# Antibody mutations against a surface-adhesin E family protein

The target is a surface-adhesin E family protein from Paraburkholderia dipogonis.

Target sequence: MIKLAITLTLVGATQLAHAAEWELYSRGSDMSVFVATDRIVRNGDYVETWQKFIYDKPQRTGKKPYNYSIDQITVYCNPAGYALRLHSITYYTKGGNSVDSISGDGPWENIVPDSIAEGVVTRVCRQ

Starting antibody Fv, numbered sequentially along each chain: VH: EVQLVESGGGLVQPGGSLRLSCAASGFLFSRATMHWVRQAPGKGLEWVASIFLPFDKKYYADSVKGRFTISADTSKNTAYLQMNSLRAEDTAVYYCARDKNLAAPKTSDGFEYWGQGTLVTVSS VL: DIQMTQSPSSLSASVGDRVTITCRASQSIDDDLAWYQQKPGKAPKLLIYSASTLLSGVPSRFSGSRSGTDFTLTISSLQPEDFATYYCQQYNLDTGLVTFGQGTKVEIK

A model of the two together, with the target as the first chain:
């Protein structure tokens, strides 16, 4: 007696985007900072990715509260002088709703030893 | 503990220049909004300038626009006020302050932390 | 520019008195108003933000209220340490500009 097994493949489920992989790289006095390790785009010494700030206390922009923010960043991965630049910040409620954003080209900021940003270098820059 | 320490005050002649420093510690400086506020002897508080550090956005009182420049060096956790073309009416104690809100581009919840001030005297 | 008219410029009061200080904005500022206390030779100290929210650690005898463009700081029962100068401050969301009121000196009677 041969049983015919029907195998259903989950082809439709492969269409869903997956959440970014956030790695904690620094802890300030009132927030934690993470970098997206699976969203890295390299262009020579420049590395584009995202960082997330999770604040210990609720913050606000105008009248709207937010609990975390996500930055679009570029890291300059040259051992002669590492640097970081912001391109945007998007602000989110605890439930993940965007409440505000700001875009622009921030200044290049040097990454110095023992700064909050130093941990990003070891996560996204090649040795 | 949050600390703000101003320095660089002193006696300067009219038309001269001076740079004030505000050394910050105990908080994430690069995500803060920093302010300069002055108080002439026996007078009230006057806001001078602000900087939203994440995007280097700068704001100035009309009385100082074109003469004063607010800036910061996040690698040194220090804000600056470059004061050029000084006038007698610029004589004041200059305070630096940090906004209560962190990383908020469109609001202020008042200035929660203040330094003890540095005196600038503009006199012949 | 938004002007803040603070009144009175000074007042005399006794310990235990109820004290009220008023700021009027020249145009709507929503709740974007703060109150400060300053003692001679000291930096200002934030008391109240968002018109009525008491900063943590500030005594509950301090309160703030709003009616339209009129803002009031109230000290329900004046204490010896409350003799100081008080300032209101507005923040303009559209311009990023800040304006202080002229101040109110609270003196012992």
């Amino acid at each position: 007696m041969i049983k015919l097994a029907i195998t259903l493949t989950l082809v439709g489920a492969t269409q869903l985007a997956h959440a970014a992989e956030w790695e904690l790289y620094s802890r300030g006095s009132d927030m934690s900072v993470f970098v997206a390790t699976d969203r890295i785009v390299r262009n020579g010494d420049y590395v584009e990715t995202w960082q997330k700030f999770i604040y210990d206390k609720p913050q606000r922009t105008g009248k709207k509260p937010y609990n975390y923010s996500i930055d679009q960043i570029t890291v300059y991965c040259n051992p002669a002088g590492y640097a970081l630049r912001l391109h945007s910040i998007t602000y989110y409620t605890k439930g993940g709703n965007s409440v505000d954003s700001i875009s622009g080209d921030g200044p290049w900021e040097n990454i110095v030893p023992d700064s909050i940003a130093e941990g990003v270098v070891t996560r996204v820059c090649r040795q | 503990e949050v600390q703000l320490v101003e320095s660089g005050g002193g006696l300067v002649q009219p038309g001269g220049s001076l740079r004030l420093s505000c050394a910050a510690s105990g908080f994430l400086f690069s995500r803060a909004t920093m302010h300069w506020v002055r108080q002439a002897p026996g007078k009230g508080l006057e806001w001078v300038a602000s900087i939203f550090l994440p995007f280097d956005k700068k704001y100035y009182a009309d009385s100082v626009k074109g003469r004063f420049t607010i800036s910061a060096d996040t690698s040194k956790n220090t804000a600056y006020l470059q004061m050029n073309s000084l006038r007698a009416e610029d004589t004041a104690v200059y305070y630096c302050a940090r906004d209560k809100n962190l990383a908020a581009p469109k609001t202020s919840d008042g200035f929660e932390y203040w330094g003890q001030g540095t005196l600038v005297t503009v006199s012949s | 520019d938004i002007q803040m008219t603070q009144s009175p410029s000074s007042l005399s009061a006794s310990v235990g008195d109820r004290v009220t200080i008023t700021c009027r904005a020249s145009q709507s500022i929503d709740d974007d108003l703060a109150w400060y206390q300053q003692k001679p030779g000291k930096a200002p100290k934030l008391l109240i933000y968002s018109a009525s929210t008491l900063l943590s650690g500030v005594p509950s005898r301090f309160s703030g209220s709003r009616s339209g463009t009129d803002f009031t700081l109230t000290i329900s029962s004046l204490q010896p340490e409350d003799f100081a100068t008080y300032y209101c401050q507005q923040y303009n969301l559209d311009t990023g500009l800040v304006t202080f009121g002229q101040g109110t000196k609270v003196e012992i009677k």

All structures and outcomes here are computed predictions, with no experimental check.

## VH F55L

What happens when leucine replaces this CDR-H2 phenylalanine?

Result: Predicted affinity rises, and the variant becomes the current lead. Phenylalanine lay against target L86, H87, S88, I89, I102 and G104. Leucine touches target L86, I102 and S103, while VH F52 and K57 now reach target I102. The smaller hydrophobic side chain may let its neighbours settle closer.

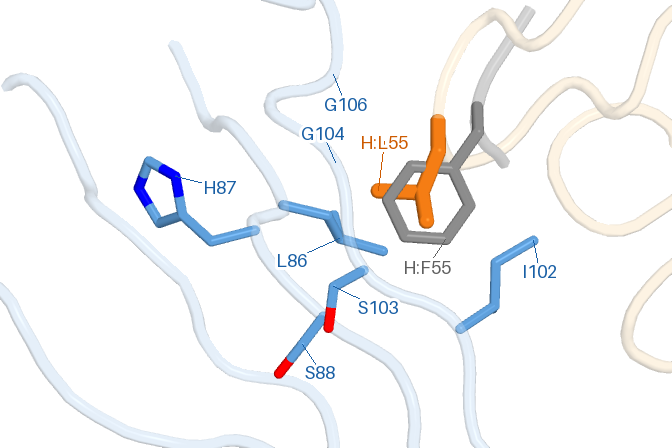
VH F55L near target L86, I102 and S103, with the old side chain gray, the new one orange and target residues blue. Throughout, dashed lines are the polar contacts of just the one model drawn; the text counts only contacts that most of the models share.

## VH R31G

How does removing this CDR-H1 side chain affect the design?

Result: Predicted affinity falls sharply. Arginine rested on target F53, hydrogen-bonded to S69 and formed a salt bridge with D71. Glycine makes no lasting contact, and new interactions at VH L55 apparently cannot compensate.

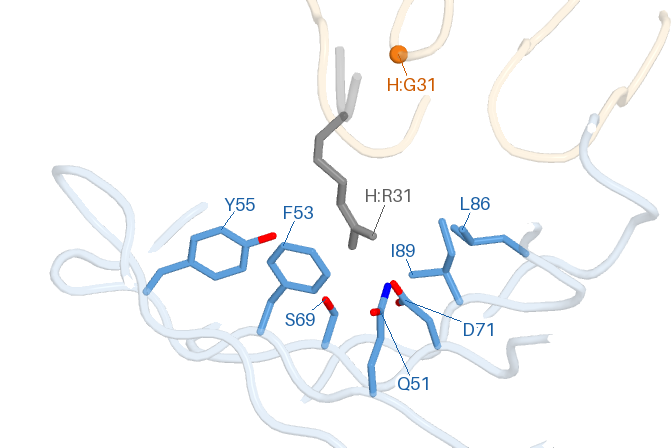
VH R31G near target F53, S69 and D71.

## VH P105L

What does leucine do in place of this CDR-H3 proline?

Result: Predicted affinity falls. Both residues sit against target I102, so the contacts do not explain the loss. Proline's ring restricts the backbone and may help hold the loop in shape.

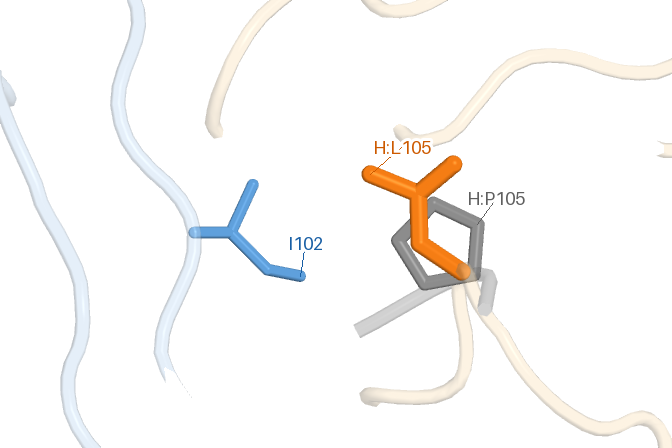
VH P105L beside target I102.

## VH L55A

What follows from trimming this CDR-H2 leucine to alanine?

Result: There is a large fall in predicted affinity. Leucine's contacts with target L86, I102 and S103 vanish, and the antibody shifts position. A methyl group is probably too small to anchor the loop on this hydrophobic patch.

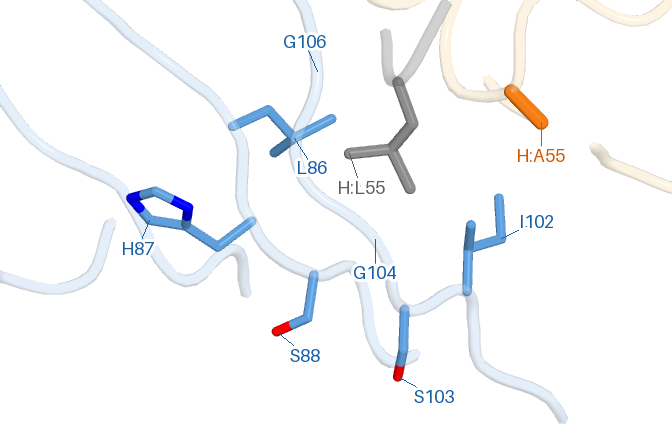
VH L55A near target L86, I102 and S103.

## VH K106R

How does exchanging one positive residue for another in CDR-H3 turn out?

Result: Predicted affinity is essentially unchanged, so lysine stays. It forms a salt bridge with target D100 and a hydrogen bond to the S101 backbone. The arginine variant instead makes a backbone-to-backbone hydrogen bond with target G62, which VL L93 also touches. The gains and losses may roughly cancel.

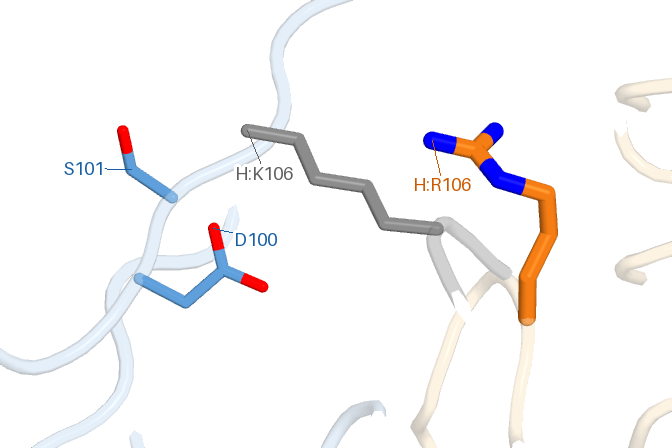
VH K106R near target D100 and S101.

## VH R31D

What does reversing the charge at this CDR-H1 position do?

Result: Predicted affinity falls. Aspartate keeps none of arginine's contacts with target F53, S69 and D71. It is short and shares the charge of target D71, so it is poorly suited to arginine's role. The contacts leave unclear why it costs less than glycine.

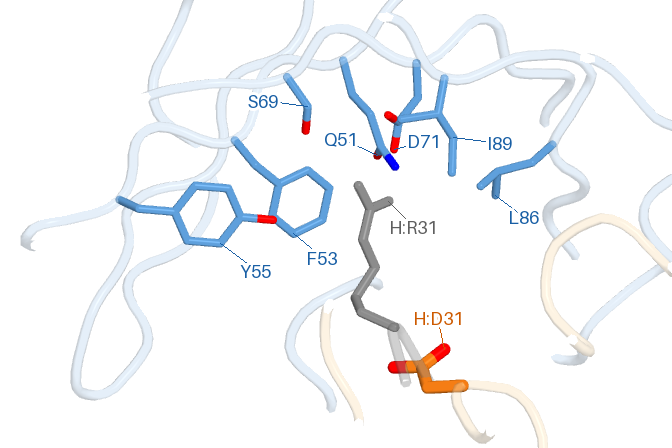
VH R31D near target F53, S69 and D71.

## VH N101D

What happens when this CDR-H3 amide becomes an acid?

Result: Predicted affinity rises, making this variant the current lead, with VH F55L and N101D. Asparagine leaned on target R60, whereas aspartate only grazes Q59 and R60. No salt bridge appears to explain the gain, though longer-range attraction to the positive target R60 may contribute.

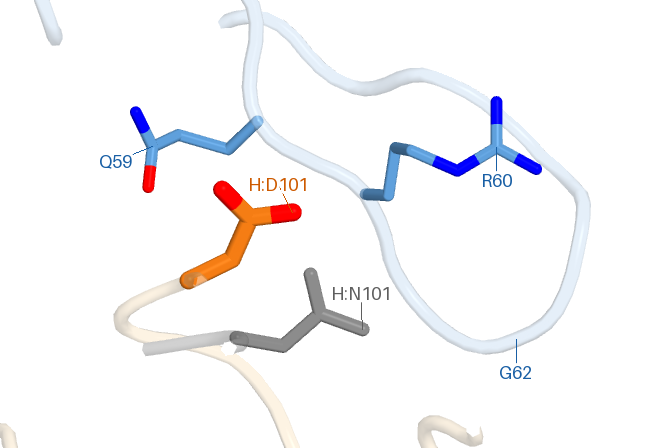
VH N101D near target Q59 and R60.

## VH L55I

How does leucine's isomer fare at this CDR-H2 position?

Result: Predicted affinity falls steeply. In the current lead, leucine touches target L86, H87, I102, S103 and G104. Isoleucine retains only target I102, the antibody moves, and VH K57 loses its hold on target I102 and S103. Since the two side chains match in size, branching next to the backbone is the likely problem.

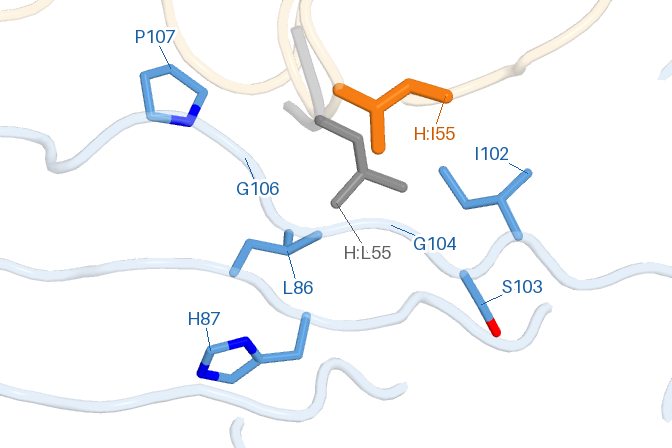
VH L55I near target L86, H87, I102, S103 and G104.

## VH A103S

What comes of adding a hydroxyl to this CDR-H3 alanine?

Result: Predicted affinity holds about level, and alanine is retained. Alanine only brushes target R60, T61, Y66 and Y91. Serine rests against target T61 but gains no hydrogen bond, so the hydroxyl seems to add little.

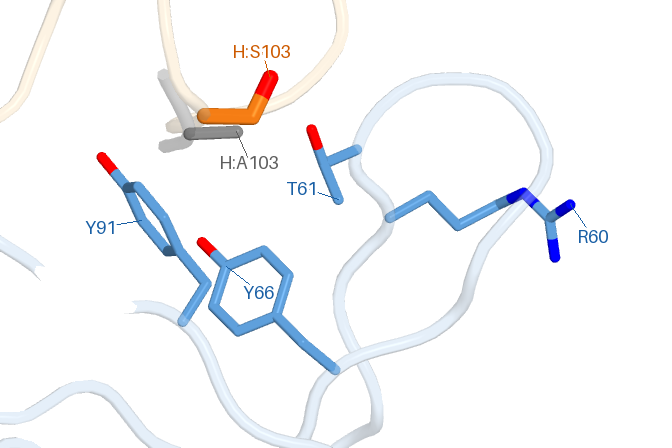
VH A103S near target R60, T61, Y66 and Y91.

## VH L55T

What is the effect of threonine at this CDR-H2 position?

Result: Predicted affinity falls a long way. Leucine's broad contact around target L86 and I102 shrinks to glancing touches on I102 and P107, and the binding pose changes. Threonine branches like isoleucine and is also smaller and more polar, all of which plausibly suits this patch poorly.

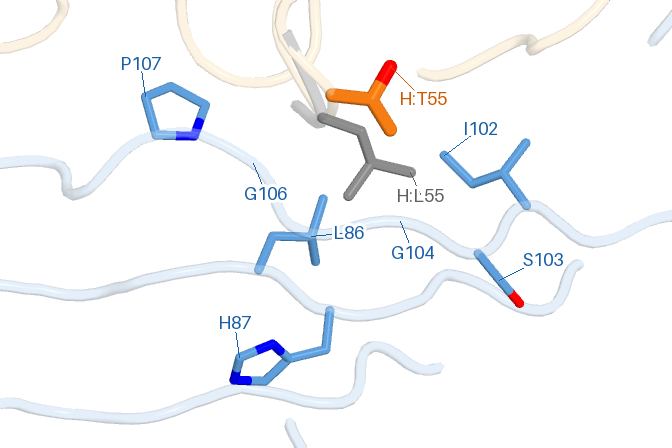
VH L55T near target L86, I102 and P107.

## VH A104D

How does the design respond to aspartate in place of this CDR-H3 alanine?

Result: The mutation brings a fall in predicted affinity. Alanine sat against target Y91, while aspartate meets target D100 and I102, and VH K106 no longer packs against target D100. Repulsion between the two nearby acids is a likely cause.

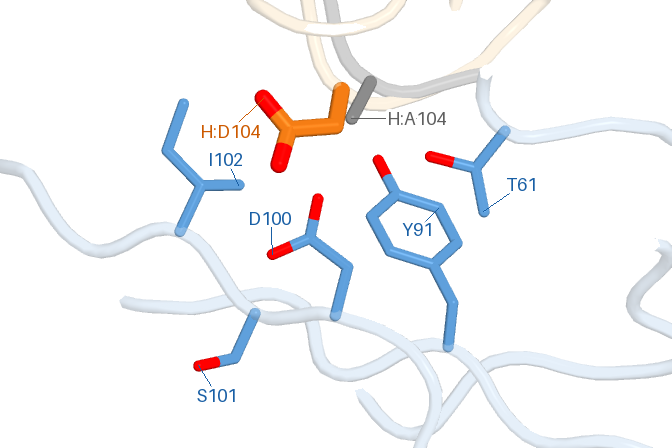
VH A104D near target Y91, D100 and I102.

## VH L55R

What does a long, positive side chain do at this CDR-H2 position?

Result: Predicted affinity falls heavily. Arginine keeps target I102 and hydrogen-bonds to the backbone of S103 and G104, but it gives up target L86 and H87, and the antibody is displaced. The polar bonds apparently cannot replace leucine's hydrophobic fit.

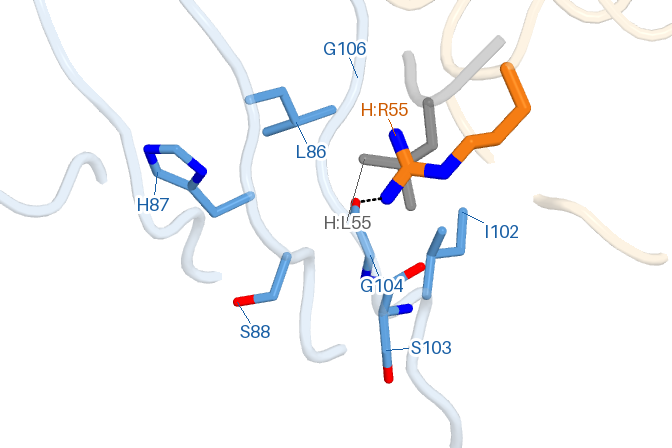
VH L55R near target L86, H87, I102, S103 and G104.

## VH A103Y

What happens when this CDR-H3 alanine becomes tyrosine?

Result: Predicted affinity rises, and VH A103Y joins F55L and N101D in the current lead. Where alanine made only faint contacts, tyrosine lies against target D30, Y55 and Q59 and hydrogen-bonds to target D30. Its ring probably supplies reach and packing surface that alanine and serine lack. The gain comes despite lost hydrogen bonds from VH R31 to target S69 and from VH L102 to target Y66.

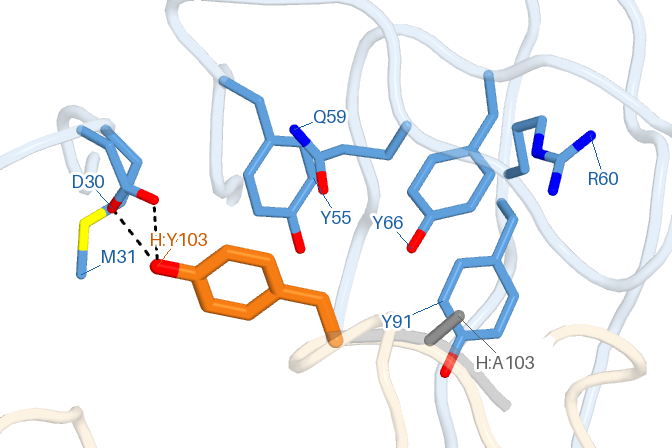
VH A103Y near target D30, Y55 and Q59.

## VH F52D

How does aspartate fare in place of this CDR-H2 phenylalanine?

Result: A large fall in predicted affinity follows. Phenylalanine covered target I89 and I102. With aspartate, the antibody cannot be placed reliably, so its contacts are unknown. A small, charged group is presumably a poor partner for two isoleucines.

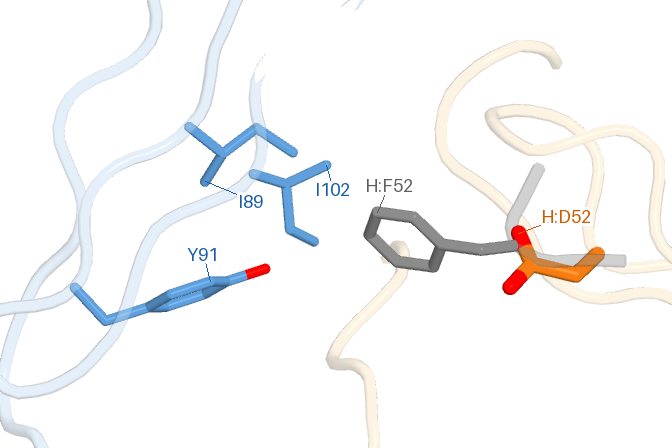
VH F52D near target I89, Y91 and I102.

## VH Y103Q

What does glutamine do in place of this CDR-H3 tyrosine?

Result: Predicted affinity falls markedly. Tyrosine's contacts with target D30, Y55 and Q59 disappear, leaving a hydrogen bond from the VH backbone to target Y66. A flexible polar side chain seems unable to stand in for the ring and its hydroxyl.

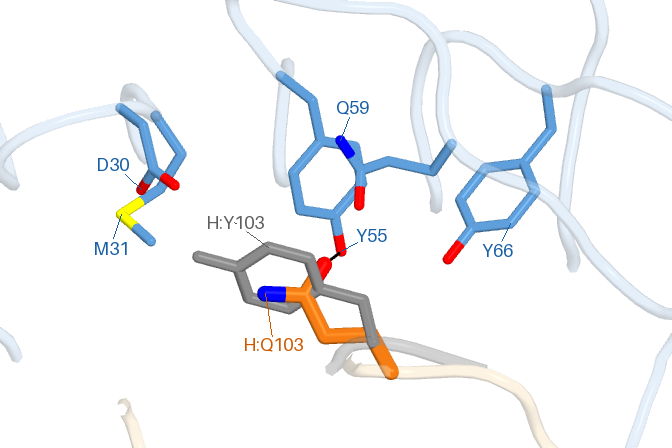
VH Y103Q near target D30, Y55, Q59 and Y66.

## VH F52L

What is the effect of leucine at this CDR-H2 position?

Result: Predicted affinity falls substantially. Phenylalanine packed against target I89 and I102, but leucine scarcely reaches I102, and VH L55 loses target I89 and G104. Taken with the aspartate variant, this suggests the site needs the ring's size and shape as well as hydrophobicity.

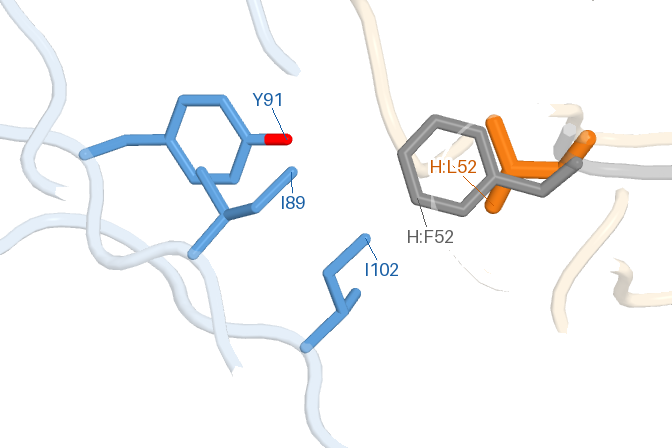
VH F52L near target I89, Y91 and I102.

## The final design

The best design overall carries VH F55L, N101D and A103Y. Its predicted affinity is far above that of the starting antibody, and its interface is modelled with confidence.

Final sequence: VH: EVQLVESGGGLVQPGGSLRLSCAASGFLFSRATMHWVRQAPGKGLEWVASIFLPLDKKYYADSVKGRFTISADTSKNTAYLQMNSLRAEDTAVYYCARDKDLYAPKTSDGFEYWGQGTLVTVSS VL: DIQMTQSPSSLSASVGDRVTITCRASQSIDDDLAWYQQKPGKAPKLLIYSASTLLSGVPSRFSGSRSGTDFTLTISSLQPEDFATYYCQQYNLDTGLVTFGQGTKVEIK

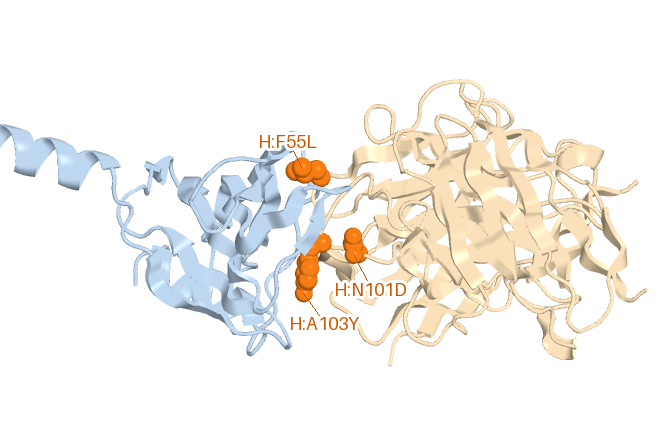
The final complex, with the target pale blue, the antibody pale orange and the side chains that differ from the start as orange spheres.

## What this target wants from a binder

The predictions favor closely fitted hydrophobic side chains over target L86, I89 and I102: phenylalanine at VH 52 and leucine at VH 55. Shape appears to matter, since the same phenylalanine-to-leucine mutation helps at VH 55 and hurts at VH 52. VH P105 adds packing on target Y91 and I102 and is favored over leucine.

They also favor arginine at VH 31, reaching target F53 and D71, tyrosine at VH 103, reaching target D30, Y55 and Q59, and aspartate at VH 101 near target R60. Lysine and arginine do about equally well at VH 106. Salt bridges join VH D109 to target R60, and VL D30 and D31 to target K63, though no variant tests these antibody residues.

The predictions argue against small, beta-branched or charged residues at VH 55, losing the rings at VH 52 or 103, removing the arginine at VH 31, and placing an acid at VH 104 beside target D100.